Target, a nucleotide-binding universal stress UspA family protein from Umezawaea: MAEDDRRIVVGVDGTETAAAALRWAVRQSGYTGARLEAVLAWESPATYEWAPDLTDPADVEAAAREVLDKALADVAAPVTRSVVRGNAVRVLLDAARGAELLVLGSQGTDELKGSVGLHCLHHATCPVLVVRG

Starting nanobody (VHH): QVQLQESGGGLVQPGGSLRLSCAASGRTTNILRMSWFRQAPGKEREFVATANVYAGKNFYADSVQGRFTVSRDNAKNTVYLQMNSLKPEDTAVYYCAILGEDPDDDWRNYWGQGTQVTVSS

A model of the two together, with the target as the first chain:
């Protein structure tokens, strides 16, 4: 497989559990040589802790980009940054098509029921790593 | 703990070349990547290149692709940055780094002190 085709996709949402997932994804890419893609999905209208008063979709997207940029500030590899409007499960599954690994955070096994992580585990076409918080 | 020491910086004319070195010492087992960053006056620090220890693929920022080559000597725990076709916008302090690799080291980042590269006519 050509080295440029190998990707690891990691979900980012500004939480500490997503930050843990990112650290493990970065580590895994150091062993495999895969490129990293960090994906932040957002929906509008929505209430987010990082954008509590914003209603304009362009403003929400800008705030989401700042969240992603902050999360990636010290990553020692090029990272494709994807801020995508849409349902998180759909966005992550689409991004992970053809990827070697999808990496997601979880705060524990009790939070997997009905969660983005559980749905991705059921429907992903690549291996999924869930990093427990 | 890991210590990183850069060397090889200097003043060079546009179109010239320099080779930077970064030696790692201390606890150097399990290093996955040795990376180069740079910071120009008044700008944020930016990624330049990464040498992977295990995978055979190195990574470069778009601004240096094709001009810079990163390589490593694993026996000496040393990474090199060969900088060709230098431009005034490459002027910066260049830093060597090992960032966030080891959960047993609490994902600690290690930075060198930096070496100045100045490209001017």
């Amino acid at each position: 497989m050509a080295e440029d085709d190998r990707r690891i996709v990691v979900g980012v949402d500004g939480t500490e559990t997503a930050a843990a997932a990112l650290r493990w994804a970065v580590r895994q890419s150091g062993y495999t040589g895969a490129r990293l893609e960090a994906v932040l999905a957002w929906e509008s209208p929505a209430t987010y802790e990082w954008a509590p008063d914003l209603t304009d979709p362009a403003d929400v997207e800008a705030a989401a980009r700042e969240v992603l940029d902050k999360a990636l500030a010290d990553v020692a590899a090029p990272v494709t940054r994807s801020v995508v409007r849409g349902n998180a499960v759909r966005v992550l599954l689409d991004a992970a098509r053809g990827a070697e690994l999808l990496v997601l955070g979880s705060q524990g096994t009790d939070e997997l029921k009905g969660s983005v992580g559980l749905h991705c585990l059921h429907h992903a076409t690549c291996p999924v790593l869930v990093v427990r918080g | 703990q890991v210590q990183l020491q850069e060397s090889g910086g200097g003043l060079v004319q546009p179109g010239g070349s320099l080779r930077l070195s970064c030696a790692a010492s201390g606890r150097t087992t399990n290093i996955l990547r040795m990376s180069w960053f740079r910071q120009a006056p008044g700008k944020e620090r930016e990624f330049v290149a990464t040498a992977n220890v295990y995978a055979g693929k190195n990574f470069y920022a778009d601004s240096v692709q094709g001009r810079f080559t990163v390589s490593r000597d694993n026996a000496k725990n040393t990474v090199y940055l060969q900088m060709n076709s230098l431009k005034p916008e490459d002027t910066a302090v260049y830093y060597c780094a090992i960032l966030g690799e080891d959960p047993d080291d609490d994902w600690r980042n290690y930075w060198g002190q930096g070496t100045q590269v100045t490209v001017s006519s």

The nanobody lay against a target helix, from Arg23 to Tyr31, and a neighbouring loop carrying Ala76, Ala77 and Pro78. CDR1 and CDR3 made most of the helix contacts, framework phenylalanines helped cover the loop, and CDR2 reached towards the target's Arg35 and N-terminus. Numbering is sequential along each chain and follows no antibody scheme.

Every structure and binding effect described here was predicted by computation rather than measured. Each mutant was compared with its parent, the best design up to that point.

## Mutant 1: Leu32 and Lys57

Glycine in place of Leu32 in CDR1, with leucine in place of Lys57 in CDR2, was predicted to destabilize the complex severely. Leu32 had rested on target Tyr31, while Lys57 had touched target Glu3 and formed a salt bridge with Asp4. The mutant could not be placed reliably on the target, and the loss of either side chain might have been responsible.

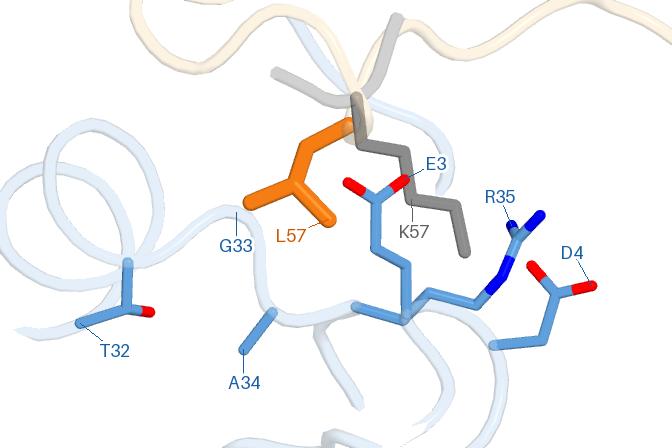
Leucine (orange) in place of Lys57 (gray), overlaid on the parent's pose, with target residues including Glu3, Asp4 and Arg35 in blue. Only one of the repeated predictions is pictured each time, with dashes for its possible hydrogen bonds; the text counts only contacts that most of the models share.

## Mutant 2: Pro103

With glycine in place of Pro103 in CDR3, the nanobody was predicted to bind more weakly. The proline had lain against target Trp24 and Arg27, whereas glycine found no lasting partner and may have loosened the loop. The binder shifted, gaining a hydrogen bond from its Asn30 to target Tyr31 but losing others of its contacts, including Phe59 on target Pro78 and Leu99 on target Ala76.

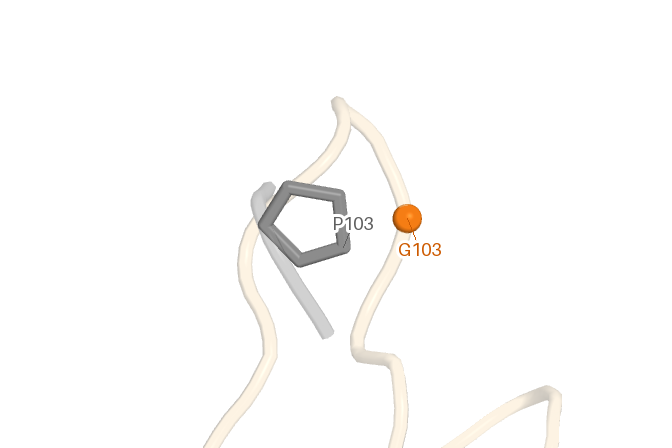
Glycine in place of Pro103, with the parent overlaid on the new pose.

## Mutant 3: Glu101

Aspartate in place of Glu101 in CDR3 came out behind in the prediction. The backbone of Glu101 had hydrogen-bonded to target Arg27, and the aspartate kept no consistent contact. The charge was unchanged, so the shorter side chain presumably altered how this stretch of loop sat against the helix.

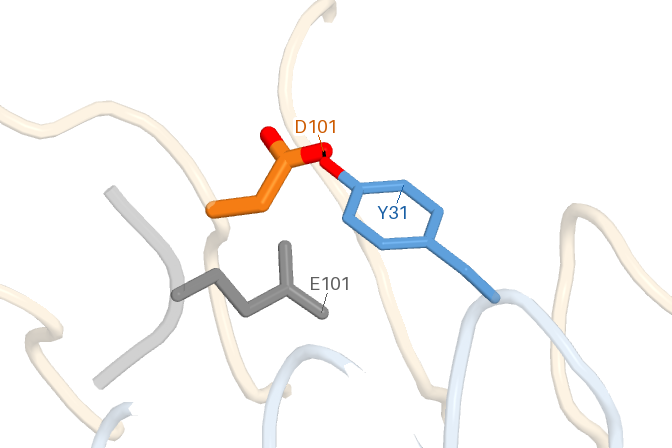
Aspartate in place of Glu101, with target Tyr31.

## Mutant 4: Phe59 and Glu101

Valine in place of Phe59 in CDR2 and glycine in place of Glu101 were together expected to reduce affinity sharply. No dependable binding mode emerged. Valine may have been too small to span target Arg35 and Pro78 as the ring had, and glycine may have unsettled the backbone that bonded to target Arg27. The two effects could not be separated.

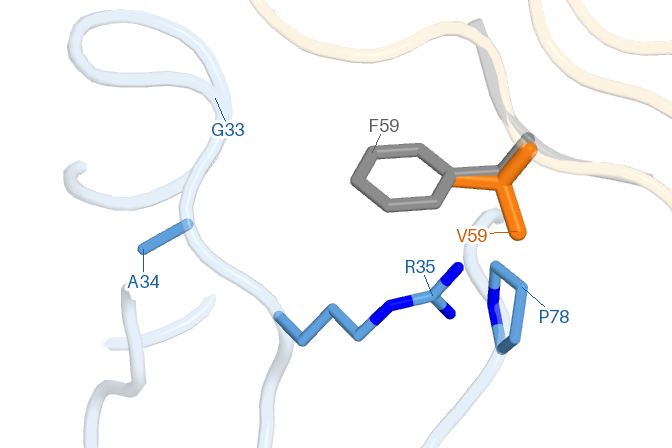
Valine in place of Phe59, overlaid on the parent's pose near target Arg35 and Pro78.

## Mutant 5: Arg33 and Glu101

Phenylalanine in place of Arg33 in CDR1, combined with aspartate in place of Glu101, was predicted to stabilize the complex, and this mutant became the parent. Arg33 had hydrogen-bonded to target Ser29 and the backbone of Val26. The ring instead lay across target Gly30, Ala77 and Pro78, a largely nonpolar surface joining helix and loop.

Asp101 now made a salt bridge to target Arg27 and a hydrogen bond to Tyr31. The binder's Arg45 and Asn52 gained hydrogen bonds to the target backbone, while its Pro103 left the helix. Because the aspartate alone had been unfavourable, the phenylalanine probably made the difference, either directly or by giving Asp101 a better setting.

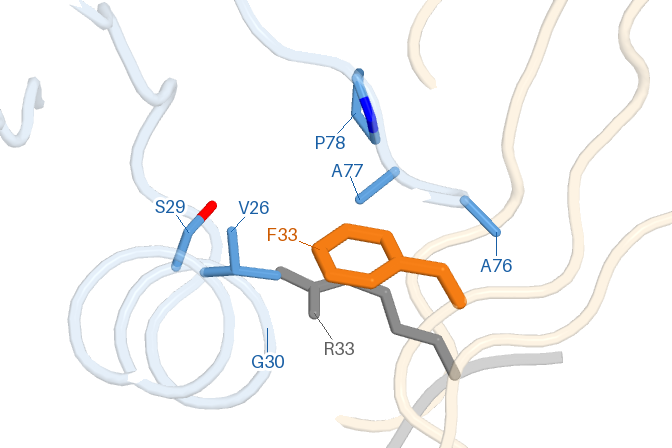
Phenylalanine in place of Arg33, among target Val26, Ser29, Gly30, Ala77 and Pro78.

## Mutant 6: Leu32

Glycine in place of Leu32, this time alone, came out far behind in the prediction. In the new parent the leucine had covered target Arg27, Gly30 and Tyr31, and without it the model settled on no trustworthy arrangement. Glycine likely both removed a hydrophobic contact with the helix and made CDR1 more flexible.

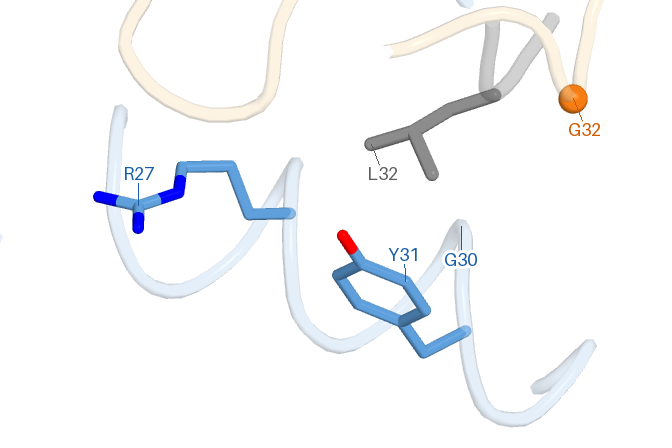
Glycine in place of Leu32, overlaid on the parent's pose beside target Arg27, Gly30 and Tyr31.

## Mutant 7: Leu99

Alanine in place of Leu99 in CDR3 was expected to enhance affinity and was carried forward. Leucine had touched target Val26 and Ala76, and alanine kept only Ala76. However, the binder's Ser35 now hydrogen-bonded to the backbone of that residue, and its Ala97 packed there too. The smaller side chain seemingly let the target loop settle closer, outweighing losses that included a salt bridge from binder Arg45 to target Asp74.

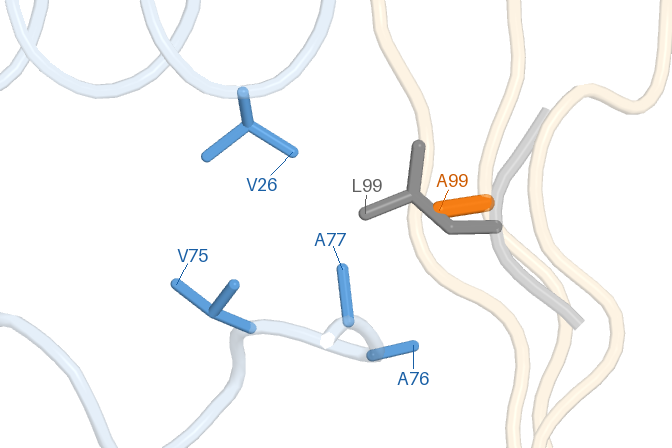
Alanine in place of Leu99, with target Val26, Val75, Ala76 and Ala77.

## Mutant 8: Asn52 and Asp105

A nanobody with aspartate in place of Asn52 in CDR2 and glutamate in place of Asp105 in CDR3 was predicted to bind far more weakly. Its position on the target became uncertain. Asn52 had hydrogen-bonded to the backbone of target Ser29 and Gly30, while Asp105 had only grazed target Arg27. That made position 52 the likelier cause, though the pair alone could not establish it.

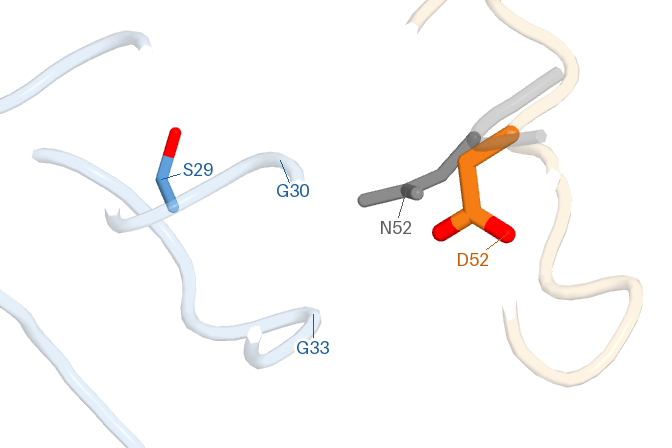
Aspartate in place of Asn52, with the double mutant overlaid on the parent's pose near target Ser29, Gly30 and Gly33.

## Mutant 9: Asn52

On its own, aspartate in place of Asn52 was predicted to destabilize the complex greatly. Again there was no reliable pose, so this mutation was enough to cause the collapse. Asparagine can donate hydrogen bonds, whereas aspartate can only accept them and probably brought a negative charge up against the carbonyl oxygens of target Ser29 and Gly30.

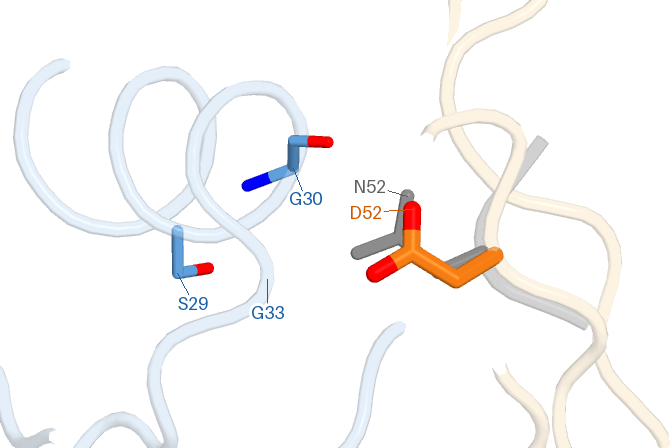
Aspartate in place of Asn52, overlaid on the parent's pose near target Ser29, Gly30 and Gly33.

## Mutant 10: Asp106

Glutamate in place of Asp106 in CDR3 left predicted binding about the same, and the parent was kept. Both residues merely brushed target Arg27. With the charge preserved at the edge of the interface, an extra methylene apparently had little to alter.

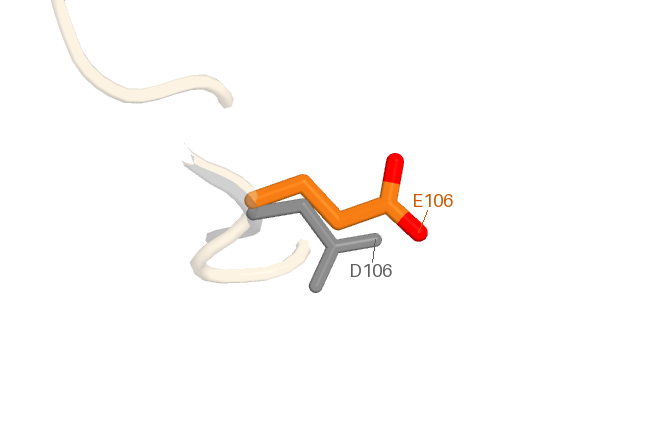
Glutamate in place of Asp106, with no target residue near enough to draw.

## Mutant 11: Leu32 and Asn109

Tryptophan in place of Leu32, together with leucine in place of Asn109 in CDR3, was expected to reduce affinity drastically. Leu32 had sat on target Gly30 and Tyr31. Asn109 had contacted target Asp74 and Ala76, hydrogen-bonding to the latter's backbone. The indole may have crowded the helix, and a leucine side chain cannot hydrogen-bond, but the mutant gave no convincing complex and neither mutation could be singled out.

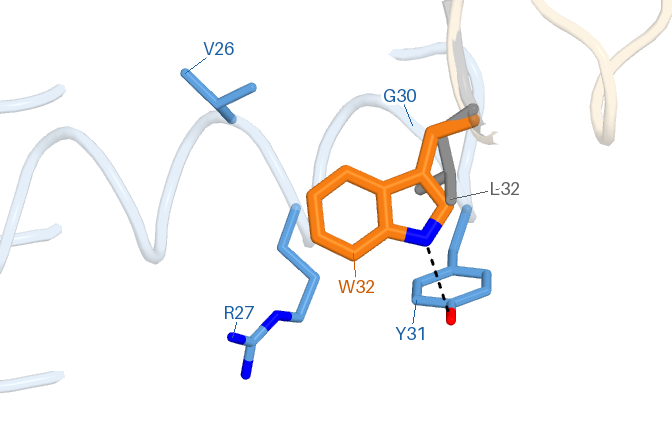
Tryptophan in place of Leu32, with target Val26, Arg27, Gly30 and Tyr31.

## Mutant 12: Phe33 and Ile98

The mutant with valine in place of Phe33 and leucine in place of Ile98 in CDR3 fell far behind in the prediction. The ring had reached across target Val26, Ser29, Gly30, Ala77 and Pro78, a surface that valine only skimmed. Position 98 hardly met target Ala76 with either side chain. Lost aromatic packing was the more plausible cause, although an effect of Leu98 on the shape of CDR3 remained possible.

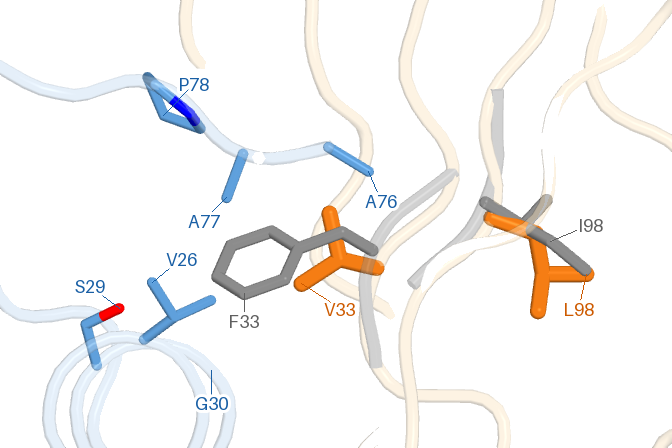
Valine in place of Phe33 and leucine in place of Ile98, with target Val26, Gly30 and Ala76 to Pro78.

## Mutant 13: Asn109

With isoleucine in place of Asn109, the design was predicted to bind much more weakly. Isoleucine lay against target Asp74 and Val75 but lost the hydrogen bond to the Ala76 backbone. Elsewhere, binder Leu32 came off target Gly30, Phe33 came off target Pro78, and Arg45 traded its backbone bond to target Ala73 for a salt bridge with Asp74. The amide thus seemed to help hold the wider interface in register.

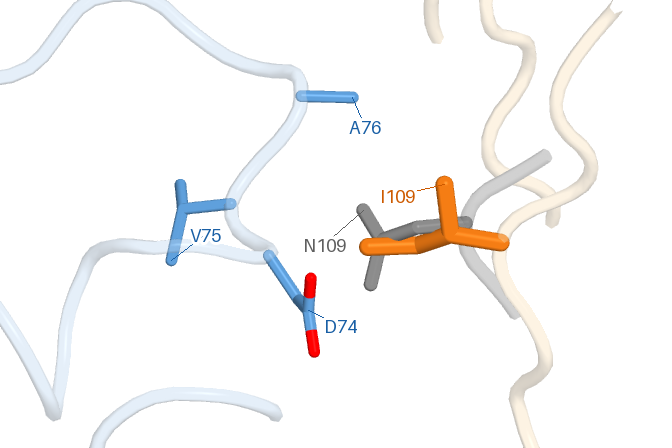
Isoleucine in place of Asn109, beside target Asp74, Val75 and Ala76.

## Mutant 14: Asn52

Valine in place of Asn52 came out roughly level in the prediction and was not adopted. It still touched target Gly30, but the hydrogen bonds to the Ser29 and Gly30 backbone were gone. Those bonds therefore looked dispensable, which suggested that aspartate had failed here mainly because of its charge.

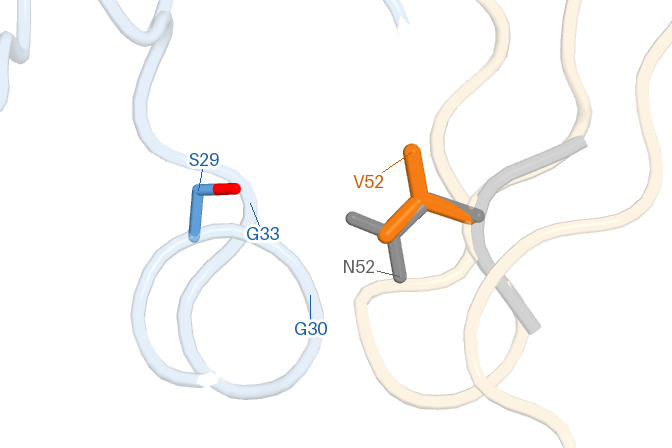
Valine in place of Asn52, with target Ser29, Gly30 and Gly33.

## Mutant 15: Trp107

Leucine in place of Trp107 in CDR3 gave a nanobody predicted to bind more tightly, which became the parent. Leucine kept the contacts with target Arg23 and Val26 and gave up Arg27. Nearby, binder Asp106 gained a salt bridge with target Arg23 and Asp101 closed onto target Tyr31, though binder Lys57 lost its hold on target Gly33. A smaller hydrophobe may have let the acidic residues of CDR3 fit the helix better.

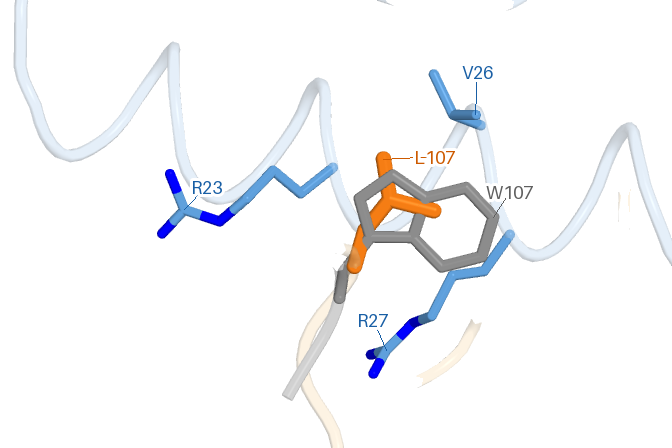
Leucine in place of Trp107, against target Arg23, Val26 and Arg27.

## Mutant 16: Asp101

Leucine in place of Asp101 made no appreciable difference to expected affinity, so the aspartate stayed. Leucine still lay along target Arg27, without the salt bridge or the contacts with Tyr31, and the binder's Leu32, Phe33 and Asn52 each lost a helix contact. The contacts did not explain why these losses cost so little.

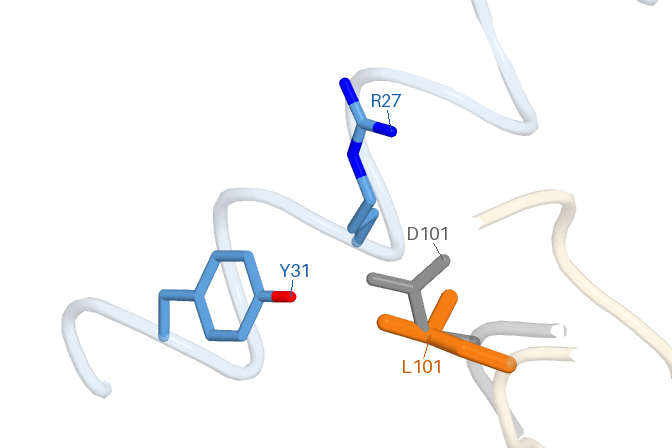
Leucine in place of Asp101, with target Arg27 and Tyr31.

## The final design and the target's preferences

The best design was mutant 15, predicted to bind far more tightly than the starting nanobody, with a confidently modelled interface. It carried phenylalanine in place of Arg33, alanine in place of Leu99, aspartate in place of Glu101 and leucine in place of Trp107.

Final nanobody: QVQLQESGGGLVQPGGSLRLSCAASGRTTNILFMSWFRQAPGKEREFVATANVYAGKNFYADSVQGRFTVSRDNAKNTVYLQMNSLKPEDTAVYYCAIAGDDPDDDLRNYWGQGTQVTVSS

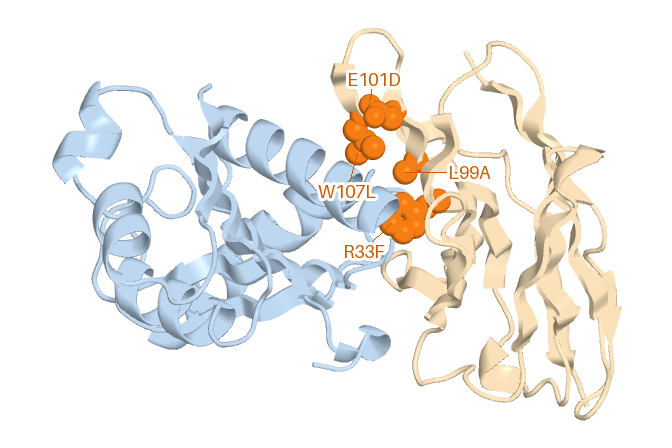
The final complex, with the target pale blue, the binder pale orange and the side chains that differ from the start as orange spheres.

The predictions favored a binder that covered both the target's helix and its Asp74 to Pro78 loop with nonpolar side chains of the appropriate size. On the binder, that meant leucine at 32 over the helix, an aromatic ring at 33 bridging helix and loop, a small residue at 99 beside target Ala76, and a medium hydrophobe at 107. The target loop also offered backbone hydrogen bonds, taken up by binder Ser35, Arg45, Asn109 and Trp111, of which only Asn109 was varied.

Binder position 52 accepted neutral asparagine or valine, 106 accepted either acid, and 101 accepted aspartate or leucine in the final setting. The predictions went against glycine at 32, a negative charge at 52, a hydrophobic replacement for Asn109 and, in the starting design, glycine at 103.